# Editing a nanobody against a NosD domain-containing protein

The starting design was a 117-residue nanobody (VHH), modelled against the strands and neighbouring loops of a NosD domain-containing protein from Pseudomonadota. Every structure and change in binding described here was predicted by computation, and none was observed experimentally.

Target sequence, possibly one domain of the protein: MLNNLFVDNGDGLELTRGAAFNLVANNLFTSTKANPEPSQGIEILWGNDNAVVGNKFENYSDGLQINWGKRNYIAYNELTNNSIGFNLTGDGNIFDSNKVHGNRVGVAIRSEKDANARTTLTKNLIWNNGKDIKRCEA

Starting binder: QVQLQESGGGLVQPGGSLRLSCAASGSISSKNTVGWYRQAPGKQREPVAISKSSGDTYYAEPVKGRFTISRDNAQNKVYLQMNSLKPEDTAVYYCWLFDRGDVTLSWGQGTQVTVSS

Computed backbone of the complex, before any changes:
């Protein structure tokens, strides 16, 4: 998925079980309605070993959602004006050099105890969110 | 903060069935994502099933076709119907709820399921 425009794409682009080694790069994901519940730019649902690089996600309920996807590389993306920028559960994912700003919550870590044990956040710029980083477990 | 309480676990023979229930102390609405995970002895916790706020349901591969998640928002309950049980399904089963409004995740205390001859 290279250099595409996704407008009002409902449940988003899904990377499901068996979706591995995909490159999703340089796309614009945008919603013309403010944060429809639910809406996602991309959902990684048990998808492993994928790369999501240089995309922009705006105006969703979740910019990028991970549900038990592992070892994905998420880098150089911009997430803005979402209700939640990154909404994460999954081990071994790397978030590198992303820009996350202007969201109600920038990064929501839905830890199921060790479910995010090896999550790496490096060189990301996370600013001007209602809450920059939230660990969601009580 | 929502409190969750599982029930319905027990000892069952291979091929048998159990229905787990999870009662929430607070309101469950179409805006909540709910689900089940399990933890077998000596293993990490693993996801079992999700019921998303959209109504869509998803299952981990080992249980697909055998387990069914459902919910009753009017009674604030989540269910897991487990059929064709195998010894590999032996675990403590936990329900969870993700509240999208305040961005919080709640867990139950767990219920033991043992599948053995």
């Amino acid at each position: 998925m290279l250099n595409n425009l996704f407008v009002d794409n409902g449940d988003g682009l899904e990377l499901t079980r068996g979706a591995a080694f995909n490159l999703v790069a340089n796309n614009l994901f945008t919603s013309t309605k403010a944060n429809p519940e639910p809406s996602q730019g991309i959902e990684i649902l048990w998808g492993n070993d994928n790369a999501v690089v240089g995309n922009k996600f705006e105006n969703y309920s979740d910019g990028l959602q991970i549900n038990w996807g592992k070892r994905n590389y998420i880098a150089y993306n911009e997430l803005t004006n979402n209700s939640i920028g990154f909404n994460l559960t999954g081990d071994g994912n790397i978030f590198d050099s992303n820009k996350v700003h202007g969201n109600r919550v920038g990064v929501a870590i839905r830890s199921e105890k060790d479910a995010n044990a090896r999550t790496t956040l490096t060189k990301n710029l996370i600013w001007n969110n209602g809450k920059d980083i939230k660990r969601c477990e009580a | 903060q929502v409190q969750l309480q599982e029930s319905g676990g027990g000892l069952v023979q291979p091929g048998g069935s159990l229905r787990l229930s999870c009662a929430a102390s607070g309101s469950i609405s179409s805006k909540n994502t709910v689900g089940w995970y399990r933890q077998a002895p000596g293993k990490q916790r693993e996801p079992v099933a999700i019921s998303k706020s959209s109504g869509d349901t998803y299952y981990a591969e080992p249980v697909k076709g055998r387990f069914t998640i459902s919910r009753d928002n009017a009674q604030n309950k989540v269910y897991l119907q487990m059929n064709s049980l195998k010894p590999e399904d032996t675990a403590v089963y936990y329900c969870w709820l993700f509240d999208r409004g305040d961005v919080t995740l709640s867990w139950g205390q767990g219920t033991q399921v043992t599948v053995s001859s």

Numbering is sequential along each chain and follows no antibody scheme.

In the binder's CDR3, Phe98, Val103 and Leu105 covered a target patch that included Ile84, Val105, Arg110, Lys134 and Cys136, while binder Arg100 paired with target Glu37 and Asp62. Binder Pro47, Ile50 and Trp96 gathered around target Trp68. Further salt bridges joined binder Lys52 to target Glu43 and binder Glu61 to target Arg17. Each step was made on, and compared with, the best design so far, called the template.

## Step 1: T104S

Following T104S, the binder was predicted to bind about as strongly as before. Thr104 in CDR3 had only grazed target Lys134 and Cys136, and serine still grazed Cys136. Binder Gln1 lost contact with target Ala138. The threonine methyl group seemed to contribute little, and the template was unchanged.

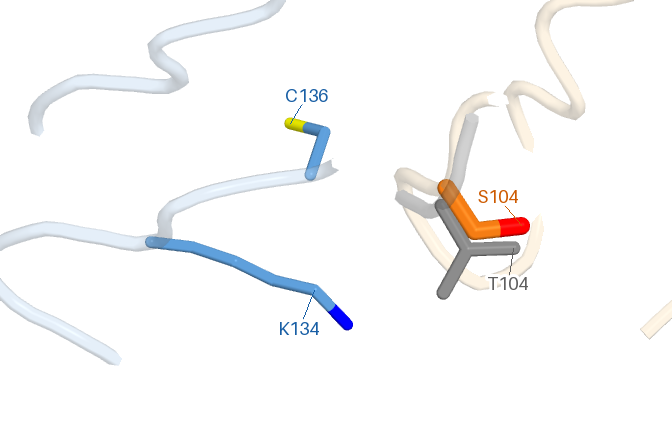
T104S beside target Lys134 and Cys136, with the old side chain gray, the new one orange and target residues blue. Here and below, any dashes link polar atoms that lie close in one sampled model; the text counts only contacts that most of the models share.

## Step 2: K52H

Introduced into CDR2, K52H severely compromised the predicted affinity. Lys52 had formed a salt bridge with target Glu43, and the variant could not be placed reliably on the target. Histidine is shorter and mostly uncharged at neutral pH, so it probably could not replace that pairing. Lysine stayed.

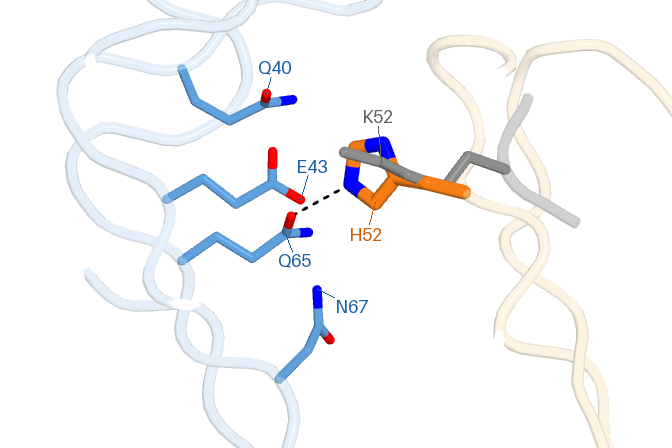
K52H with target Gln40, Glu43, Gln65 and Asn67.

## Step 3: V103Q

There was reason to expect that V103Q made binding much weaker. Val103 in CDR3 had nestled against target Ile84, Val105 and Lys134, whereas the variant yielded no trustworthy model of the complex. A longer, polar side chain likely suited this largely aliphatic surface poorly. The edit was dropped.

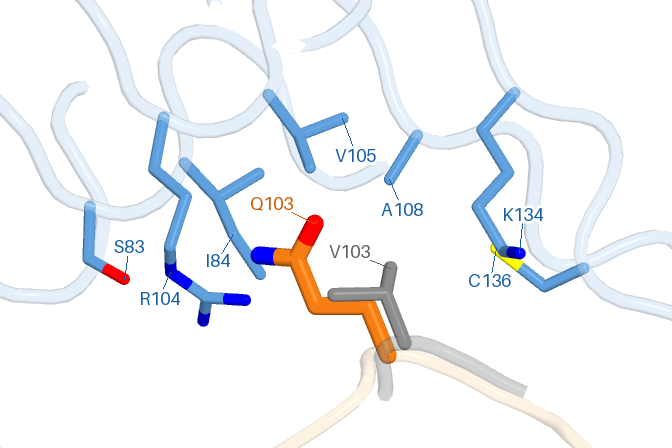
V103Q laid onto the template's pose, with target Ser83, Ile84, Arg104, Val105, Ala108, Lys134 and Cys136.

## Step 4: Y59N

With Y59N in place, the modelled binder plausibly bound better, and it became the template. Tyr59 in CDR2 had skimmed target Arg17 and Trp46, while Asn59 made a backbone hydrogen bond to Arg17. Binder Lys64 also approached that like-charged arginine, and binder Gln1 and Leu105 lost their packing against target Ala138 and Arg110, respectively. Because a backbone bond does not require asparagine, these mixed changes did not clearly explain the gain.

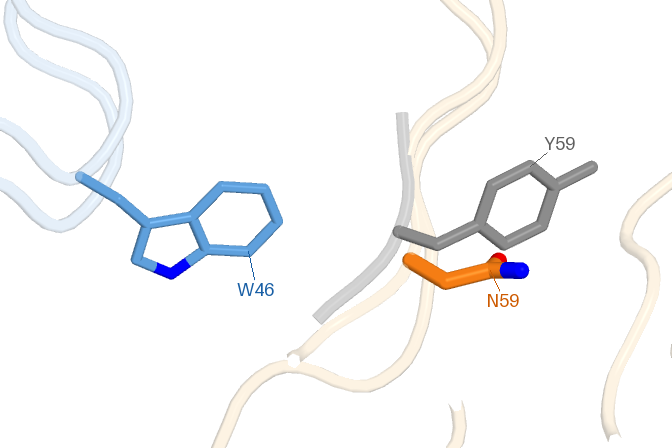
Y59N beside target Trp46.

## Step 5: R100Y

Following R100Y, the binder was predicted to bind more strongly. This CDR3 position gave up salt bridges to target Glu37 and Asp62 but kept its backbone hydrogen bond to target Arg104. The tyrosine lay against target Pro38, Asp62 and Ile84 and hydrogen-bonded to Asp62 and Gln65. Binder Ser53 gained contact with target Pro38, and binder Leu105 returned to target Arg110.

A ring tipped with a hydroxyl offers both packing and hydrogen bonding, which apparently suited this partly nonpolar site better than a flexible positive side chain. The edit was carried forward.

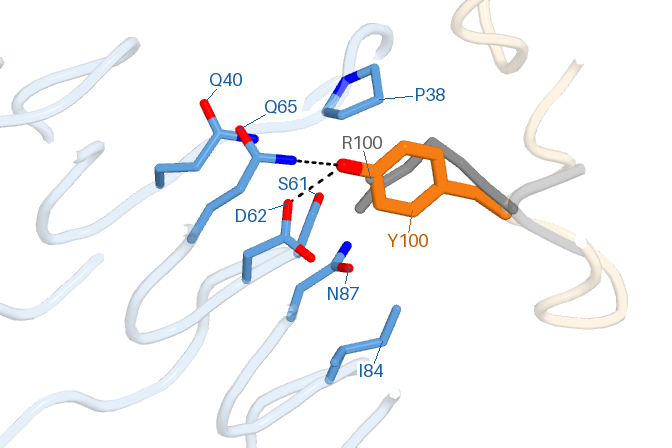
R100Y among target Pro38, Gln40, Ser61, Asp62, Gln65, Ile84 and Asn87.

## Step 6: F98T

Introduced into CDR3, F98T gave a far lower computed affinity and was discarded. Phe98 had spanned target Ile84, Arg110 and Cys136, and with threonine no dependable binding arrangement emerged. The small, polar replacement probably could not cover the surface that the ring had buried.

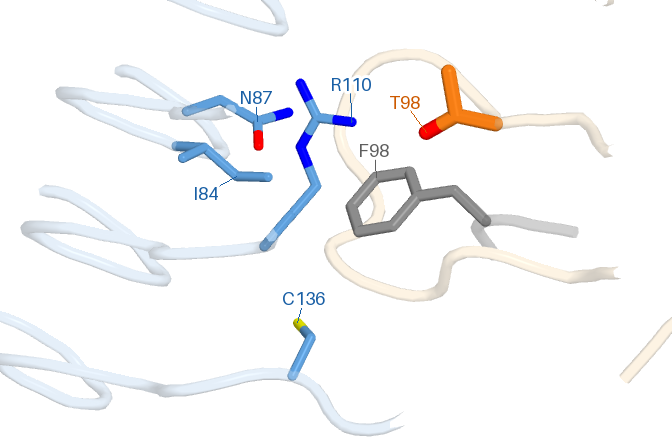
F98T with target Ile84, Asn87, Arg110 and Cys136.

## Step 7: N59Y

The reversion N59Y was expected to make binding weaker, so Asn59 stayed. In this background, both residues made the backbone hydrogen bond to target Arg17. The preference for asparagine agreed with step 4, but that bond could not account for it.

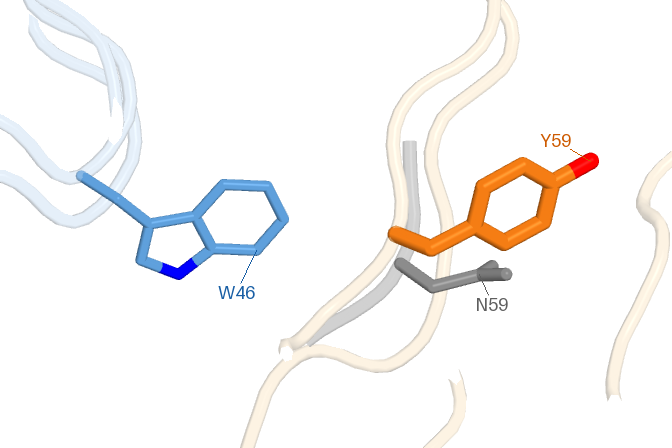
N59Y beside target Trp46.

## Step 8: T104F

With T104F in place, the modelled binder plausibly bound worse. Threonine had lightly touched target Lys134 and Cys136, whereas phenylalanine rested against target Glu137 and Ala138. The added contact brought no benefit, perhaps because a bulky hydrophobic group fitted poorly beside an acidic residue. Thr104 was retained.

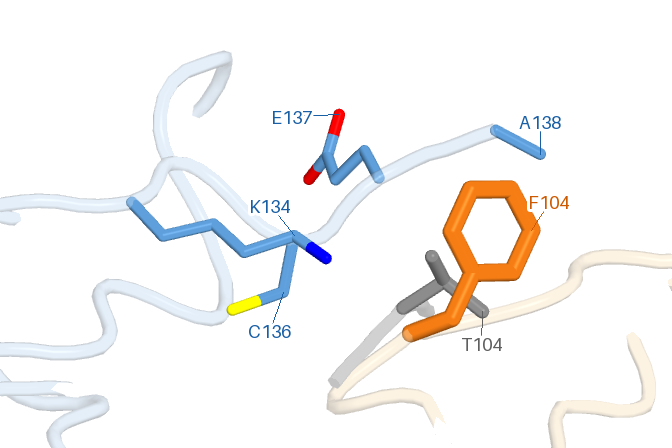
T104F with target Lys134, Cys136, Glu137 and Ala138.

## Step 9: V103P

Following V103P, the binder was predicted to bind more weakly. Proline kept valine's contacts with target Ile84 and Lys134 but exchanged Val105 for Cys136. Binder Phe98 came away from target Ile84, and binder Tyr100 lost its hydrogen bond to target Gln65.

New contacts, from binder Tyr100 to target Glu37 and between the backbones of binder Leu105 and target Ala138, evidently did not compensate. Proline's constrained backbone may have disturbed its CDR3 neighbours. Valine stayed.

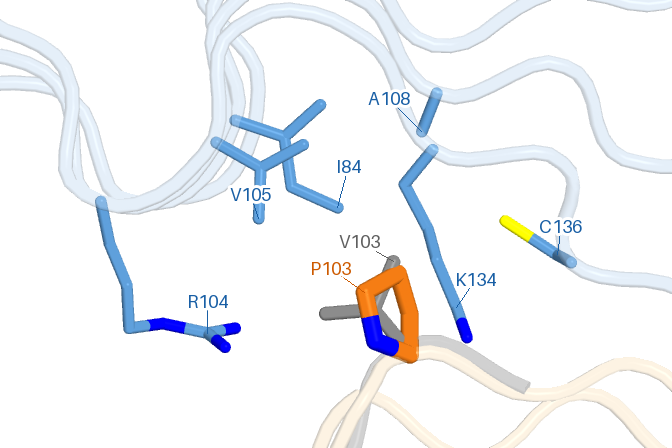
V103P among target Ile84, Arg104, Val105, Ala108, Lys134 and Cys136.

## Step 10: L105M

Introduced into CDR3, L105M improved the predicted affinity and joined the template. Like leucine, methionine lay against target Arg110, Cys136 and Glu137 and shared a backbone-to-backbone hydrogen bond with Cys136. In the binder's framework, Tyr37 gained contact with target Asp114. The flexible, unbranched methionine may have fitted the same surface more comfortably, though its unchanged partners left the cause uncertain.

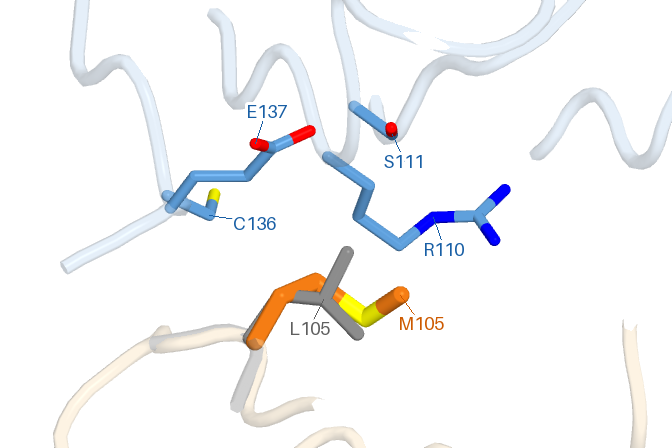
L105M with target Arg110, Ser111, Cys136 and Glu137.

## Step 11: Y58H

There was reason to expect that Y58H made binding neither appreciably stronger nor weaker. Tyr58 in CDR2 had leaned on target Leu45, and histidine touched both Leu45 and Trp46. Either ring seemed adequate, and the template stayed as it was.

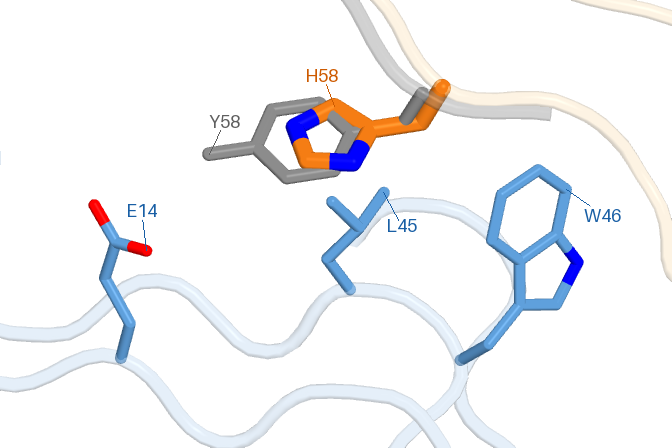
Y58H with target Glu14, Leu45 and Trp46.

## Step 12: N59L/F98E

With N59L/F98E in place, the binder was predicted to bind far worse. In the template, Asn59 had made its backbone bond to target Arg17, and Phe98 had covered target Arg110 and Cys136. The variant's position on the target was too uncertain to read contacts from. Trading the ring for a charge was a reasonable suspect after step 6, but neither edit was tested alone. Both were dropped.

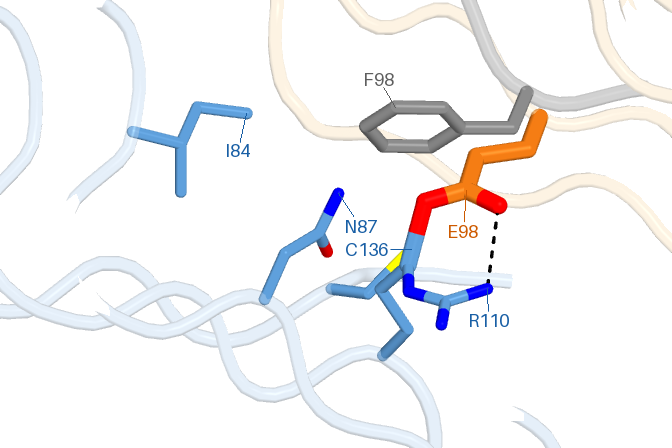
F98E with target Ile84, Asn87, Arg110 and Cys136.

## Step 13: W96L

Following W96L, computed binding was much weaker. Trp96 in CDR3 had rested against target Trp68, while leucine made no lasting target contact. Binder Tyr100 also lost its packing against target Pro38 and a hydrogen bond to target Gln40, although binder Lys31 gained a salt bridge to target Glu37 and binder Asp102 a backbone bond to target Lys134. The large indole was probably needed to reach the target and may have helped position CDR3. Tryptophan stayed.

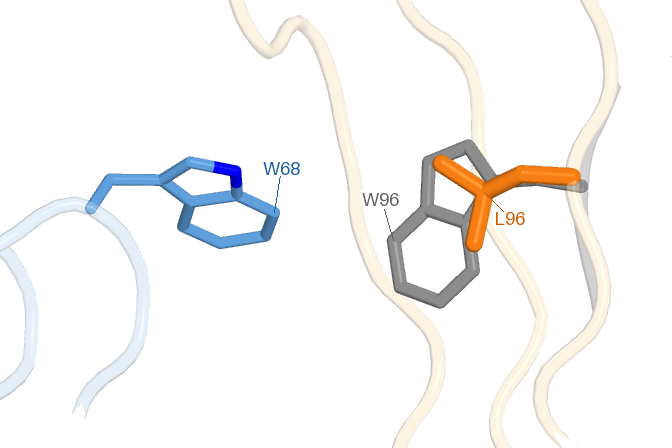
W96L beside target Trp68.

## Step 14: D102E

Introduced into CDR3, D102E roughly conserved the predicted affinity. Aspartate had scarcely reached target Lys134, and glutamate made a backbone hydrogen bond to it. With the charge preserved, the extra length seemed to matter little. The template kept Asp102.

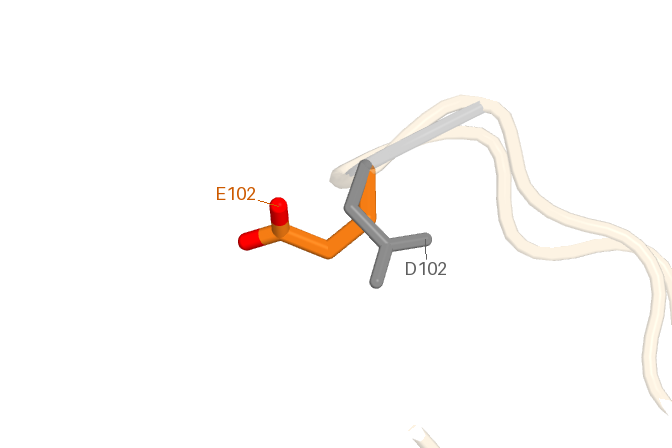
D102E, with no target residue close enough to be drawn.

## Step 15: D102N/T104L

The pair D102N/T104L was expected to make binding much weaker. Before and after, both positions only brushed target Lys134, with position 104 also brushing target Cys136. Elsewhere, binder Tyr100 lost its contacts with target Pro38 and Gln40, and binder Met105 left target Glu137, while binder Lys31 gained a salt bridge to target Glu37. The cost may have come from a shift in CDR3, but it could not be assigned to either edit. Neither was kept.

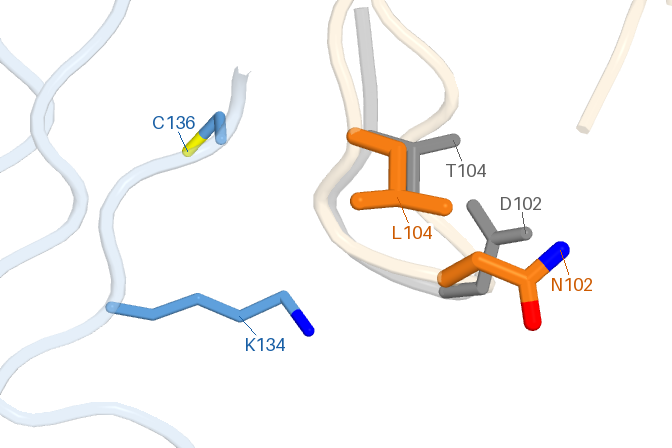
D102N/T104L with target Lys134 and Cys136.

## Step 16: S53G/Y58H

With S53G/Y58H in place, the modelled binder plausibly bound better, and both CDR2 edits entered the template. Ser53 had pressed against target Pro38, whereas glycine only skimmed target Glu37. His58 kept tyrosine's contact with target Leu45. Binder Ser30 gained a hydrogen bond to the backbone of target Pro36, binder Ser54 settled against target Glu37, and binder Lys52 lost packing against target Glu43 while keeping the salt bridge.

Y58H alone had changed little on the same template, which pointed to S53G, by itself or together with histidine. Glycine may have let CDR1 and CDR2 adjust around the target loop.

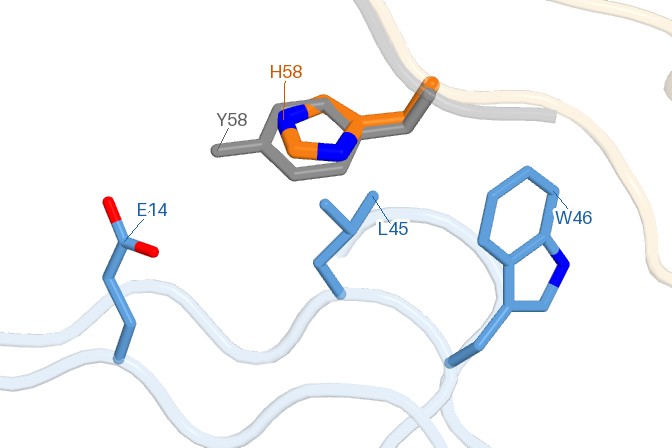
Y58H beside target Glu14, Leu45 and Trp46.

## Step 17: S54A

Following S54A, the binder was predicted to bind about as strongly as before. Ser54 in CDR2 had lain against target Glu37, which alanine hardly reached. That contact therefore seemed unlikely to be the main source of the preceding gain. The template kept serine.

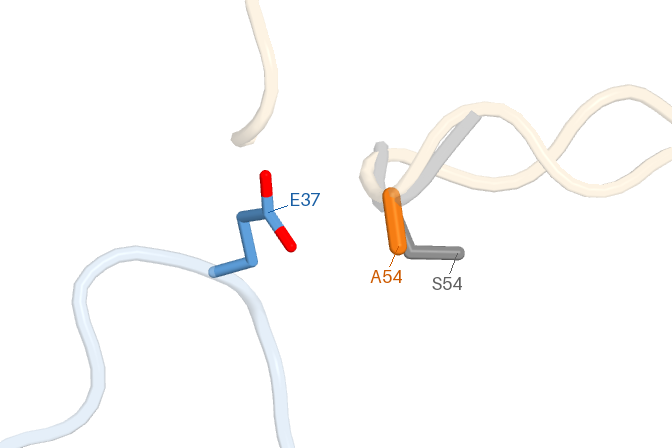
S54A beside target Glu37.

## Step 18: Y100N

Introduced into CDR3, Y100N sharply reduced the predicted affinity and was discarded. Tyr100 had packed against target Pro38, Ser61, Asp62 and Ile84 and hydrogen-bonded to Gln40, Asp62 and Gln65. Asparagine retained only the backbone bond to target Arg104. Binder Ser30 and Lys31 also lost their bonds to target Pro36, and CDR2 made new contacts with target Asp11 and Glu14. Although polar, asparagine was probably too short to fill the site or reach tyrosine's partners.

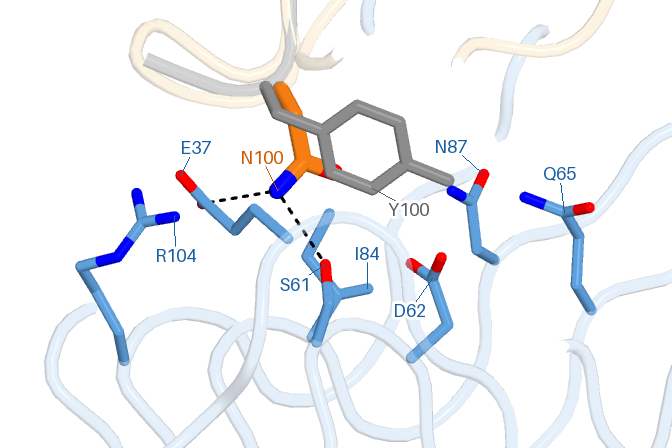
Y100N among target Glu37, Ser61, Asp62, Gln65, Ile84, Asn87 and Arg104.

## The final design: S53G/Y58H/Y59N/R100Y/L105M

The best design overall was the template from step 16. It was predicted to bind far better than the starting nanobody, and its interface was modelled with confidence.

Final binder: QVQLQESGGGLVQPGGSLRLSCAASGSISSKNTVGWYRQAPGKQREPVAISKGSGDTHNAEPVKGRFTISRDNAQNKVYLQMNSLKPEDTAVYYCWLFDYGDVTMSWGQGTQVTVSS

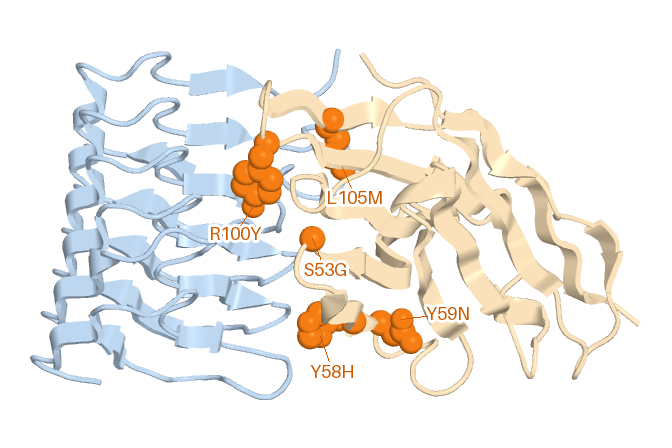
The whole final complex, with the target pale blue, the binder pale orange and side chains that differ from the start as orange spheres.

## What this target wants from a binder

The predictions favored an interface carried largely by CDR3. They called for tryptophan at binder position 96 against target Trp68, phenylalanine at 98 over target Ile84, Arg110 and Cys136, and compact, nonpolar valine at 103 against target Ile84, Val105 and Lys134. At 100, tyrosine combined packing with hydrogen bonds around target Asp62 and outperformed both arginine and asparagine. At 105, methionine was preferred to leucine.

In CDR2, the predictions favored a long, positive side chain at 52 facing target Glu43, glycine at 53 alongside histidine at 58, and asparagine over tyrosine at 59, the last for unclear reasons. Modest changes at binder positions 54, 58, 102 and 104 were tolerated.

The predictions argued against replacing the binder's rings at 96, 98 or 100 with smaller side chains, removing the charge at 52, putting glutamine or proline at 103, or placing phenylalanine at 104. They also disfavored D102N/T104L, a sign that even residues with little target contact could not be changed freely.